The binder covers a mostly helical face of an Hpt domain-containing protein from Nisaea, where nonpolar and charged side chains lie beside a short loop. It is a nanobody, numbered sequentially along its chain. All structures and outcomes here are computed, and none has been checked by experiment.

Target sequence: MSPAVLRRLEAVVNESRERFVVDLAGRLRTLRAAVQELIDGNMEQRDLLSLVFDESLQIKGMGGTIGYNVLSLIATTLNDFVTGRTKIGRIQFEILQLHIDAMYVVIADRITDNGGILEDQVLSGLRTAVRKFG

Starting nanobody: EVQLVESGGGLVQAGGSLRLSCAASGSIGNSIFMRWYRQAPGKQRELVASITSSGNIDYVDSVKGRFTISRDNAENTLYLQMNSLKPEDTAVYYCWDFSKGSRSNSYWGQGTQVTVSS

A model of the two together, with the target as the first chain:
Amino acid sequence: MSPAVLRRLEAVVNESRERFVVDLAGRLRTLRAAVQELIDGNMEQRDLLSLVFDESLQIKGMGGTIGYNVLSLIATTLNDFVTGRTKIGRIQFEILQLHIDAMYVVIADRITDNGGILEDQVLSGLRTAVRKFG
Amino acid sequence: EVQLVESGGGLVQAGGSLRLSCAASGSIGNSIFMRWYRQAPGKQRELVASITSSGNIDYVDSVKGRFTISRDNAENTLYLQMNSLKPEDTAVYYCWDFSKGSRSNSYWGQGTQVTVSS
């Protein structure tokens, strides 16, 4: 494979990764907006939880595909947390918000697989919160 | 961006019917939730009916069996068929859309007045 062809292929891959990141950020903005609509009294818990289930499942799959395995793990934990729920209390709602915010941090920094101490601490903190208060 | 325009309100006698329309500019294919709300004078706005992009439909108990929400994707329009109207249904009816958006996700129409006389 010529160096020029390889460079063109790498450019296509990088552009695709950037498009996925933009799409993921859009999904997280949507989840944050839905949380705000719940706070404002314009959305019901059942609908928020259904949306969080659907979007976290998509984020889980997309994160793994583009090399954001920490994002995929956070999305998995959130998906498991909301599975089968139609109501949550205040503390569970805060846990849900923490997962969304954690995914924002990961996307904003564009952290790739092979996560460091910060990523491990984020994952550990989220899983502890779910275990203790879930 | 999405703009919502309600129509079909008016004055009707109790027991009568009205069909509200909410025309959406842009594609409602990005819509996740569409809802009708109503607000009577001096009262808080309340949910009336909702429909999701997957077709799940819900109603507040006071309108079940009398109101029907539906959407027409080809015309980008949300409907509320209101039958057996009661004076208690008198309100401004608002369309609300929550969609996958570039800059905003929540959009409100300006409302249409429904007045039910006894």

Each variant is compared with the parent sequence, meaning the best design up to that point.

The first variant pairs F98R and S106G in CDR3. F98 rests on the target's T30, A33, A34, E37 and M43, while S106 hydrogen bonds to E37. This variant is predicted to bind worse and is set aside. It has no reliable pose. Arginine may suit the largely nonpolar patch poorly, though either mutation could be responsible.

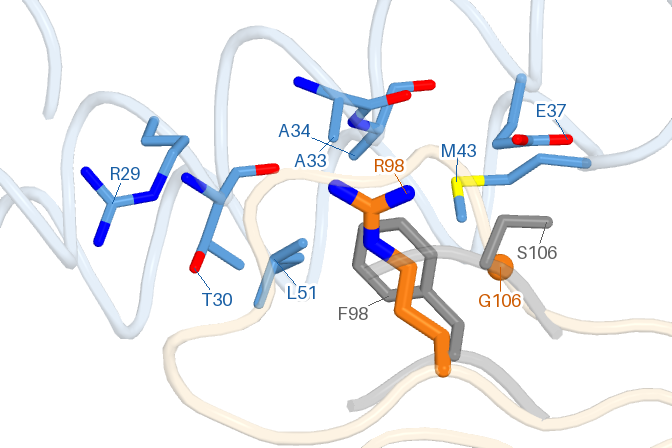
F98R and S106G overlaid on the parent pose near target T30, A34, E37 and M43, with old side chains gray, new ones orange and target residues blue. In every panel, a dashed line is a polar contact in that particular model; only those that persist from model to model count as bonds in the text.

R35I in CDR1 comes with D58F in CDR2. R35 hydrogen bonds to the target's N42 backbone and forms a salt bridge with D47, and D58 pairs with target R46. Against the parent sequence, the prediction is worse. The binder's placement is uncertain, perhaps because neither nonpolar replacement can make those polar contacts.

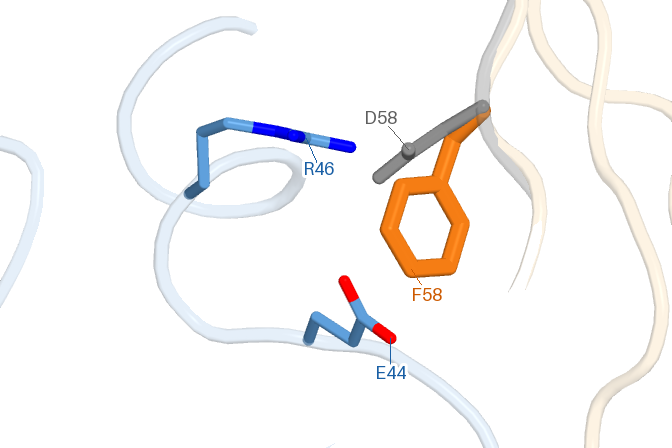
D58F overlaid on the parent pose beside target E44 and R46.

F33L changes a CDR1 ring that lies against the target's M43, D47 and L51. With this mutation, the modelled complex weakens. No dependable pose emerges. Leucine is also hydrophobic, so the position probably needs the size or flat shape of a ring.

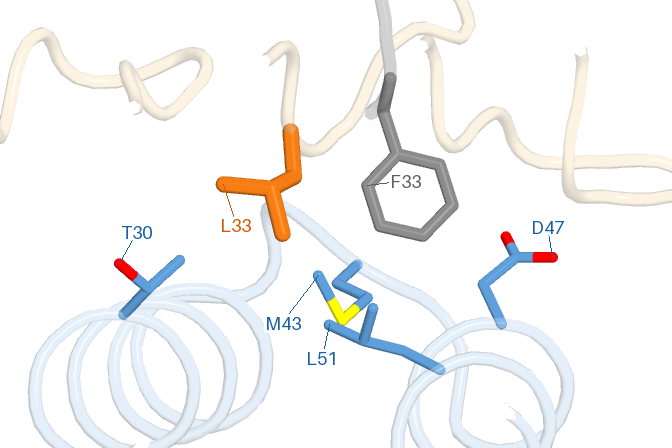
F33L near target M43, D47 and L51.

F33V, F98W and N105I alter both of those phenylalanines and a CDR3 asparagine that hydrogen bonds to target T30 and touches A33. Predicted binding drops, and the starting design remains the parent sequence. The pose is unresolved. Valine plausibly shares leucine's shortcoming at 33, but the three effects cannot be separated.

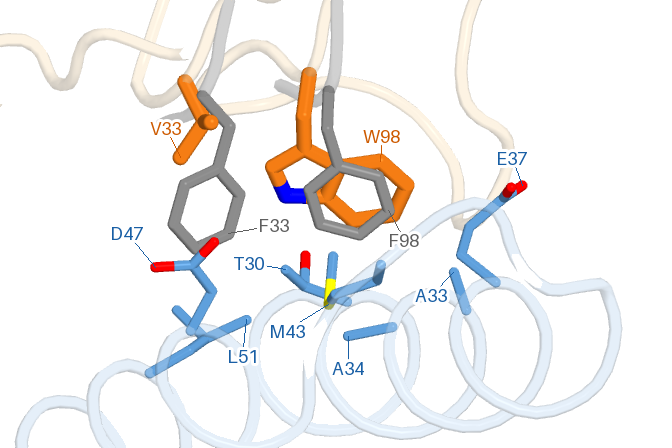
F98W and F33V overlaid on the parent pose near target A33, A34, M43 and L51.

S104A and N105G change neighbors in CDR3. S104 has no steady target contact, while N105 meets the target's T30 and A33. This variant is predicted to bind better and becomes the parent sequence. A104 settles against target R29 and T30, and G105 only grazes A33. The binder's G101 moves its backbone hydrogen bond from R29 to T30, K100 reaches T30, and W96 picks up target N42 as W108 loses it. Together, the smaller side chains may let the loop lie closer to the helix.

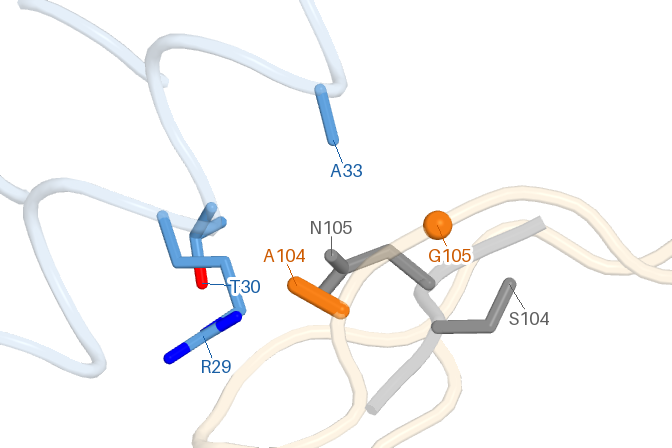
N105G and S104A beside target R29, T30 and A33.

F98W, now alone, enlarges the ring that spans the target from T30 to M43. The computed result is far worse than the parent sequence. No credible pose remains, suggesting that this site fits phenylalanine but lacks room for tryptophan.

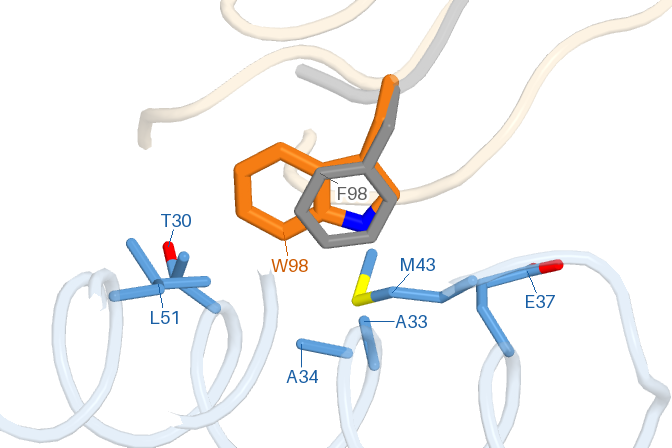
F98W overlaid on the parent pose near target T30, A33, A34, E37 and M43.

I57T, S99V and S102Q come together. The binder's I57 and S99 make no steady target contact, while S102 hydrogen bonds through its backbone to target R29. With these mutations, the modelled complex strengthens, and all three carry forward. Q102 reaches target V22, T57 and V99 stay out of contact, and W96 loses its packing against target E37 and N42. Glutamine's length may help by extending the interface, although no variant isolates it.

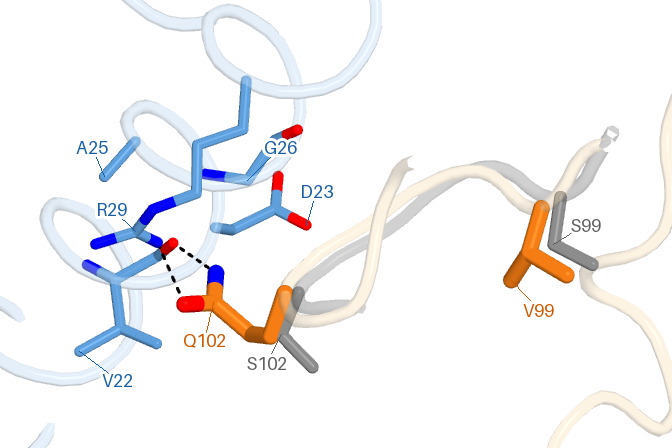
S102Q and S99V near target V22, G26 and R29.

I32L and A104E change a CDR1 residue that now only brushes target T30 and L51, and the alanine against target R29 and T30. Predicted binding falls sharply, so both are discarded. The binder cannot be placed with confidence. Despite the arginine nearby, glutamate may be too large or too polar for the alanine's spot, and I32L may also contribute.

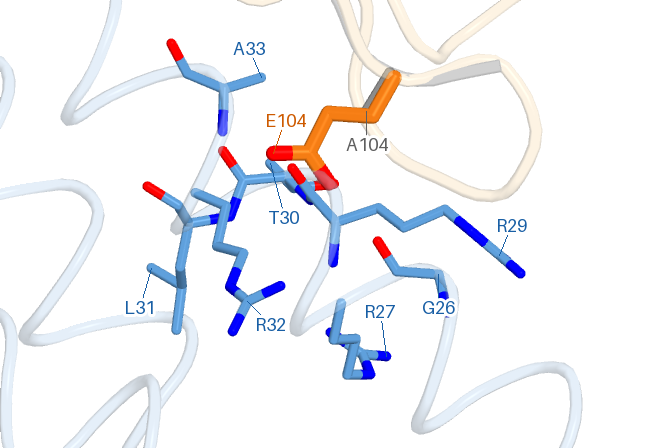
A104E overlaid on the parent pose near target G26, R29, T30 and A33.

G29L and M34L in CDR1 join N56S in CDR2, all at positions without steady target contact. This variant is predicted to bind about as well, and the parent sequence stays. The new residues make no steady contact either, which probably explains the tolerance.

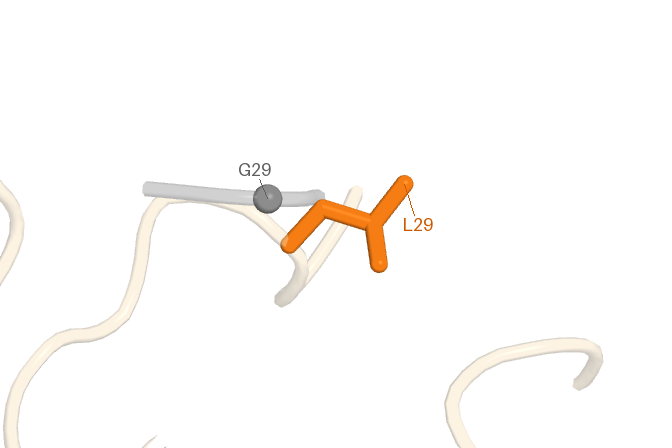
G29L, with no target residue close enough to be drawn.

I32A, R103N and S106A are combined. I32 skims target T30 and L51, R103 has no steady partner, and S106 hydrogen bonds to target E37. The prediction improves on the parent sequence, which takes up all three mutations. A106 packs against E37, so the serine's hydrogen bond appears dispensable. A32 and N103 make no steady contact, but the binder's F33 and F98 both gain packing on target L51. Trimming position 32 may give the rings room to settle.

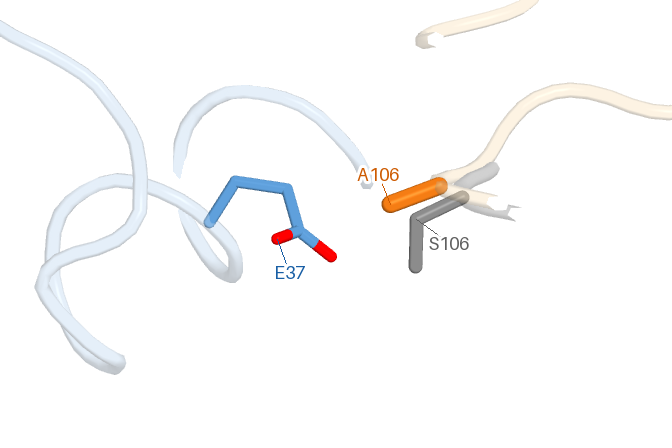
S106A beside target E37.

R35K shortens the side chain that bonds to the target's N42 backbone and pairs with D47. With this single mutation, the modelled complex strengthens, and K35 is kept. Lysine preserves the backbone hydrogen bond but gives up the salt bridge. The binder's Y37 gains a hydrogen bond to N42, and W96 returns to target E37 and N42. A slimmer donor seems to let its neighbors gather around the target loop.

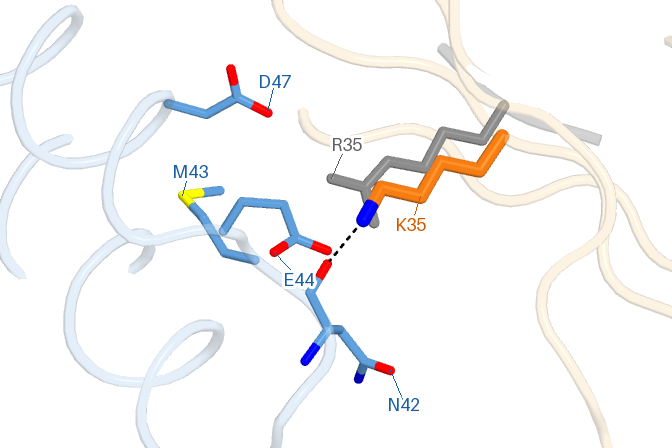
R35K near target N42, M43 and D47.

W96L and G105M replace the CDR3 tryptophan against target E37 and N42, and the glycine that grazes target A33. Predicted binding drops steeply, leaving the parent sequence unchanged. L96 hardly reaches N42, and M105 adds no real packing. The binder's K35 and Y37 lose their hydrogen bonds to N42, and A104 leaves target R29. Binder R45 now bonds to N42, and K35 and D58 form salt bridges with target D47 and R46, evidently without compensating. Losing the large ring may unsettle this region, though methionine could share the blame.

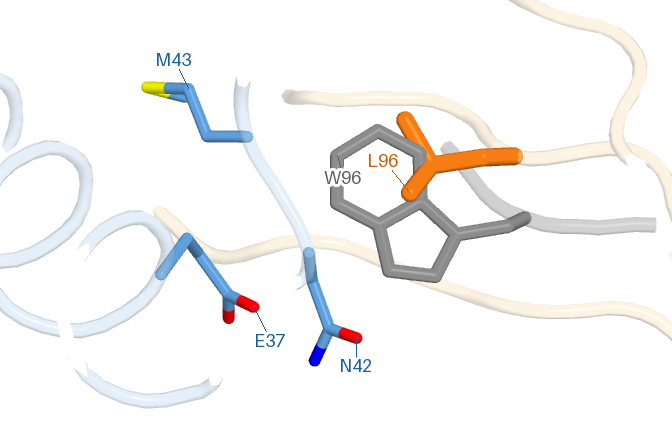
W96L near target E37, N42 and M43.

K35V, G101Q and G105N change the lysine bonded to target N42, the glycine whose backbone bonds to target T30, and the glycine near target A33. This variant is predicted to bind far worse and is dropped. Its pose is uncertain. Valine cannot supply lysine's hydrogen bond, and side chains in place of the glycines may crowd CDR3.

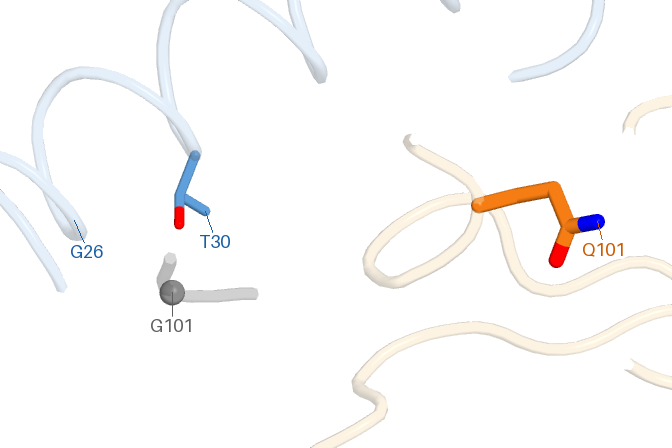
G101Q overlaid on the parent pose beside target G26 and T30.

F33Y adds a hydroxyl to the ring on target M43, D47 and L51. The computed result is about level with the parent sequence, which retains F33. Tyrosine still packs against M43 and D47, and trades the L51 contact for a hydrogen bond to D47's backbone. That exchange may roughly balance.

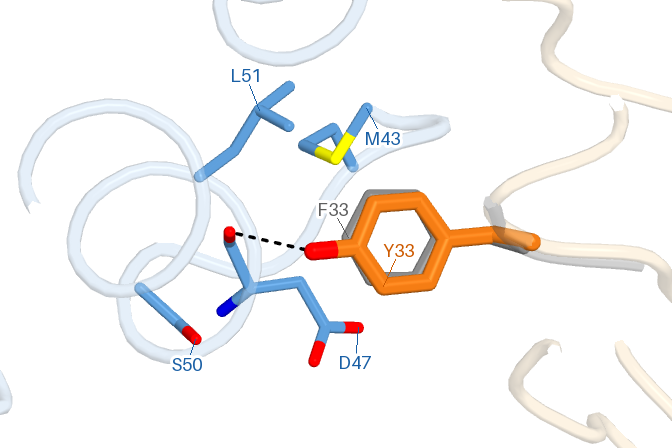
F33Y near target M43, D47, S50 and L51.

F33W, W96R and G101A alter that same ring, the tryptophan against target E37 and N42, and the glycine bonded to target T30. With these mutations, the modelled complex weakens greatly, and none is kept. There is no trustworthy pose. Excess bulk at 33 or 101, or the missing ring at 96, could each be the cause.

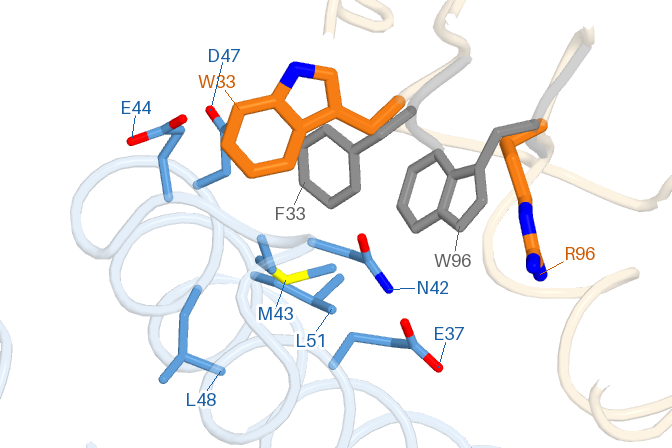
F33W and W96R overlaid on the parent pose near target E37, N42, M43, D47 and L51.

The best design overall is the R35K variant, which also carries I32A, I57T, S99V, S102Q, R103N, S104A, N105G and S106A. It has a confidently modelled interface and is predicted to bind far better than the start.

Final nanobody: EVQLVESGGGLVQAGGSLRLSCAASGSIGNSAFMKWYRQAPGKQRELVASITSSGNTDYVDSVKGRFTISRDNAENTLYLQMNSLKPEDTAVYYCWDFVKGQNAGAYWGQGTQVTVSS

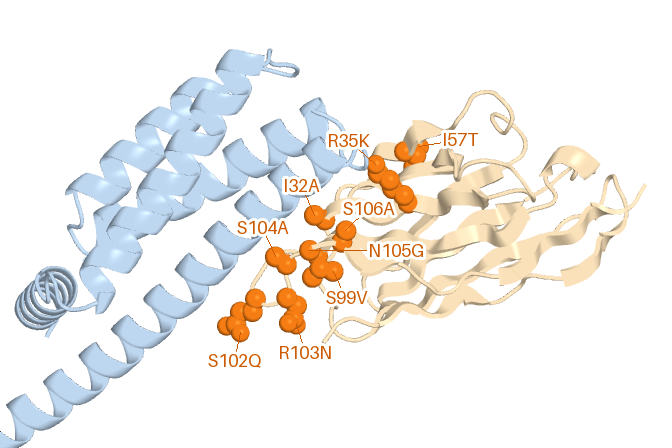
The final complex, with the target pale blue, the binder pale orange and side chains that differ from the start as orange spheres.

Against this target, the predictions favor a core of well-fitted aromatic rings. Binder position 98 takes phenylalanine over target T30, A33, A34, E37, M43 and L51, while position 33 accepts phenylalanine or tyrosine against target M43 and D47. Around target N42, they favor lysine at binder position 35, supported by the binder's Y37 and W96, and the hydrogen bonds there appear to matter more than nearby salt bridges. Along the helix, the favored CDR3 has G101, A104, G105 and A106, with Q102 reaching target V22, though these preferences come from combined mutations.

The clearest things to avoid are leucine at binder position 33 and tryptophan at 98, each unfavorable alone. Grouped mutations also argue against a nonpolar residue at 35, loss of the ring at 96, and larger side chains at 101, 104 or 105.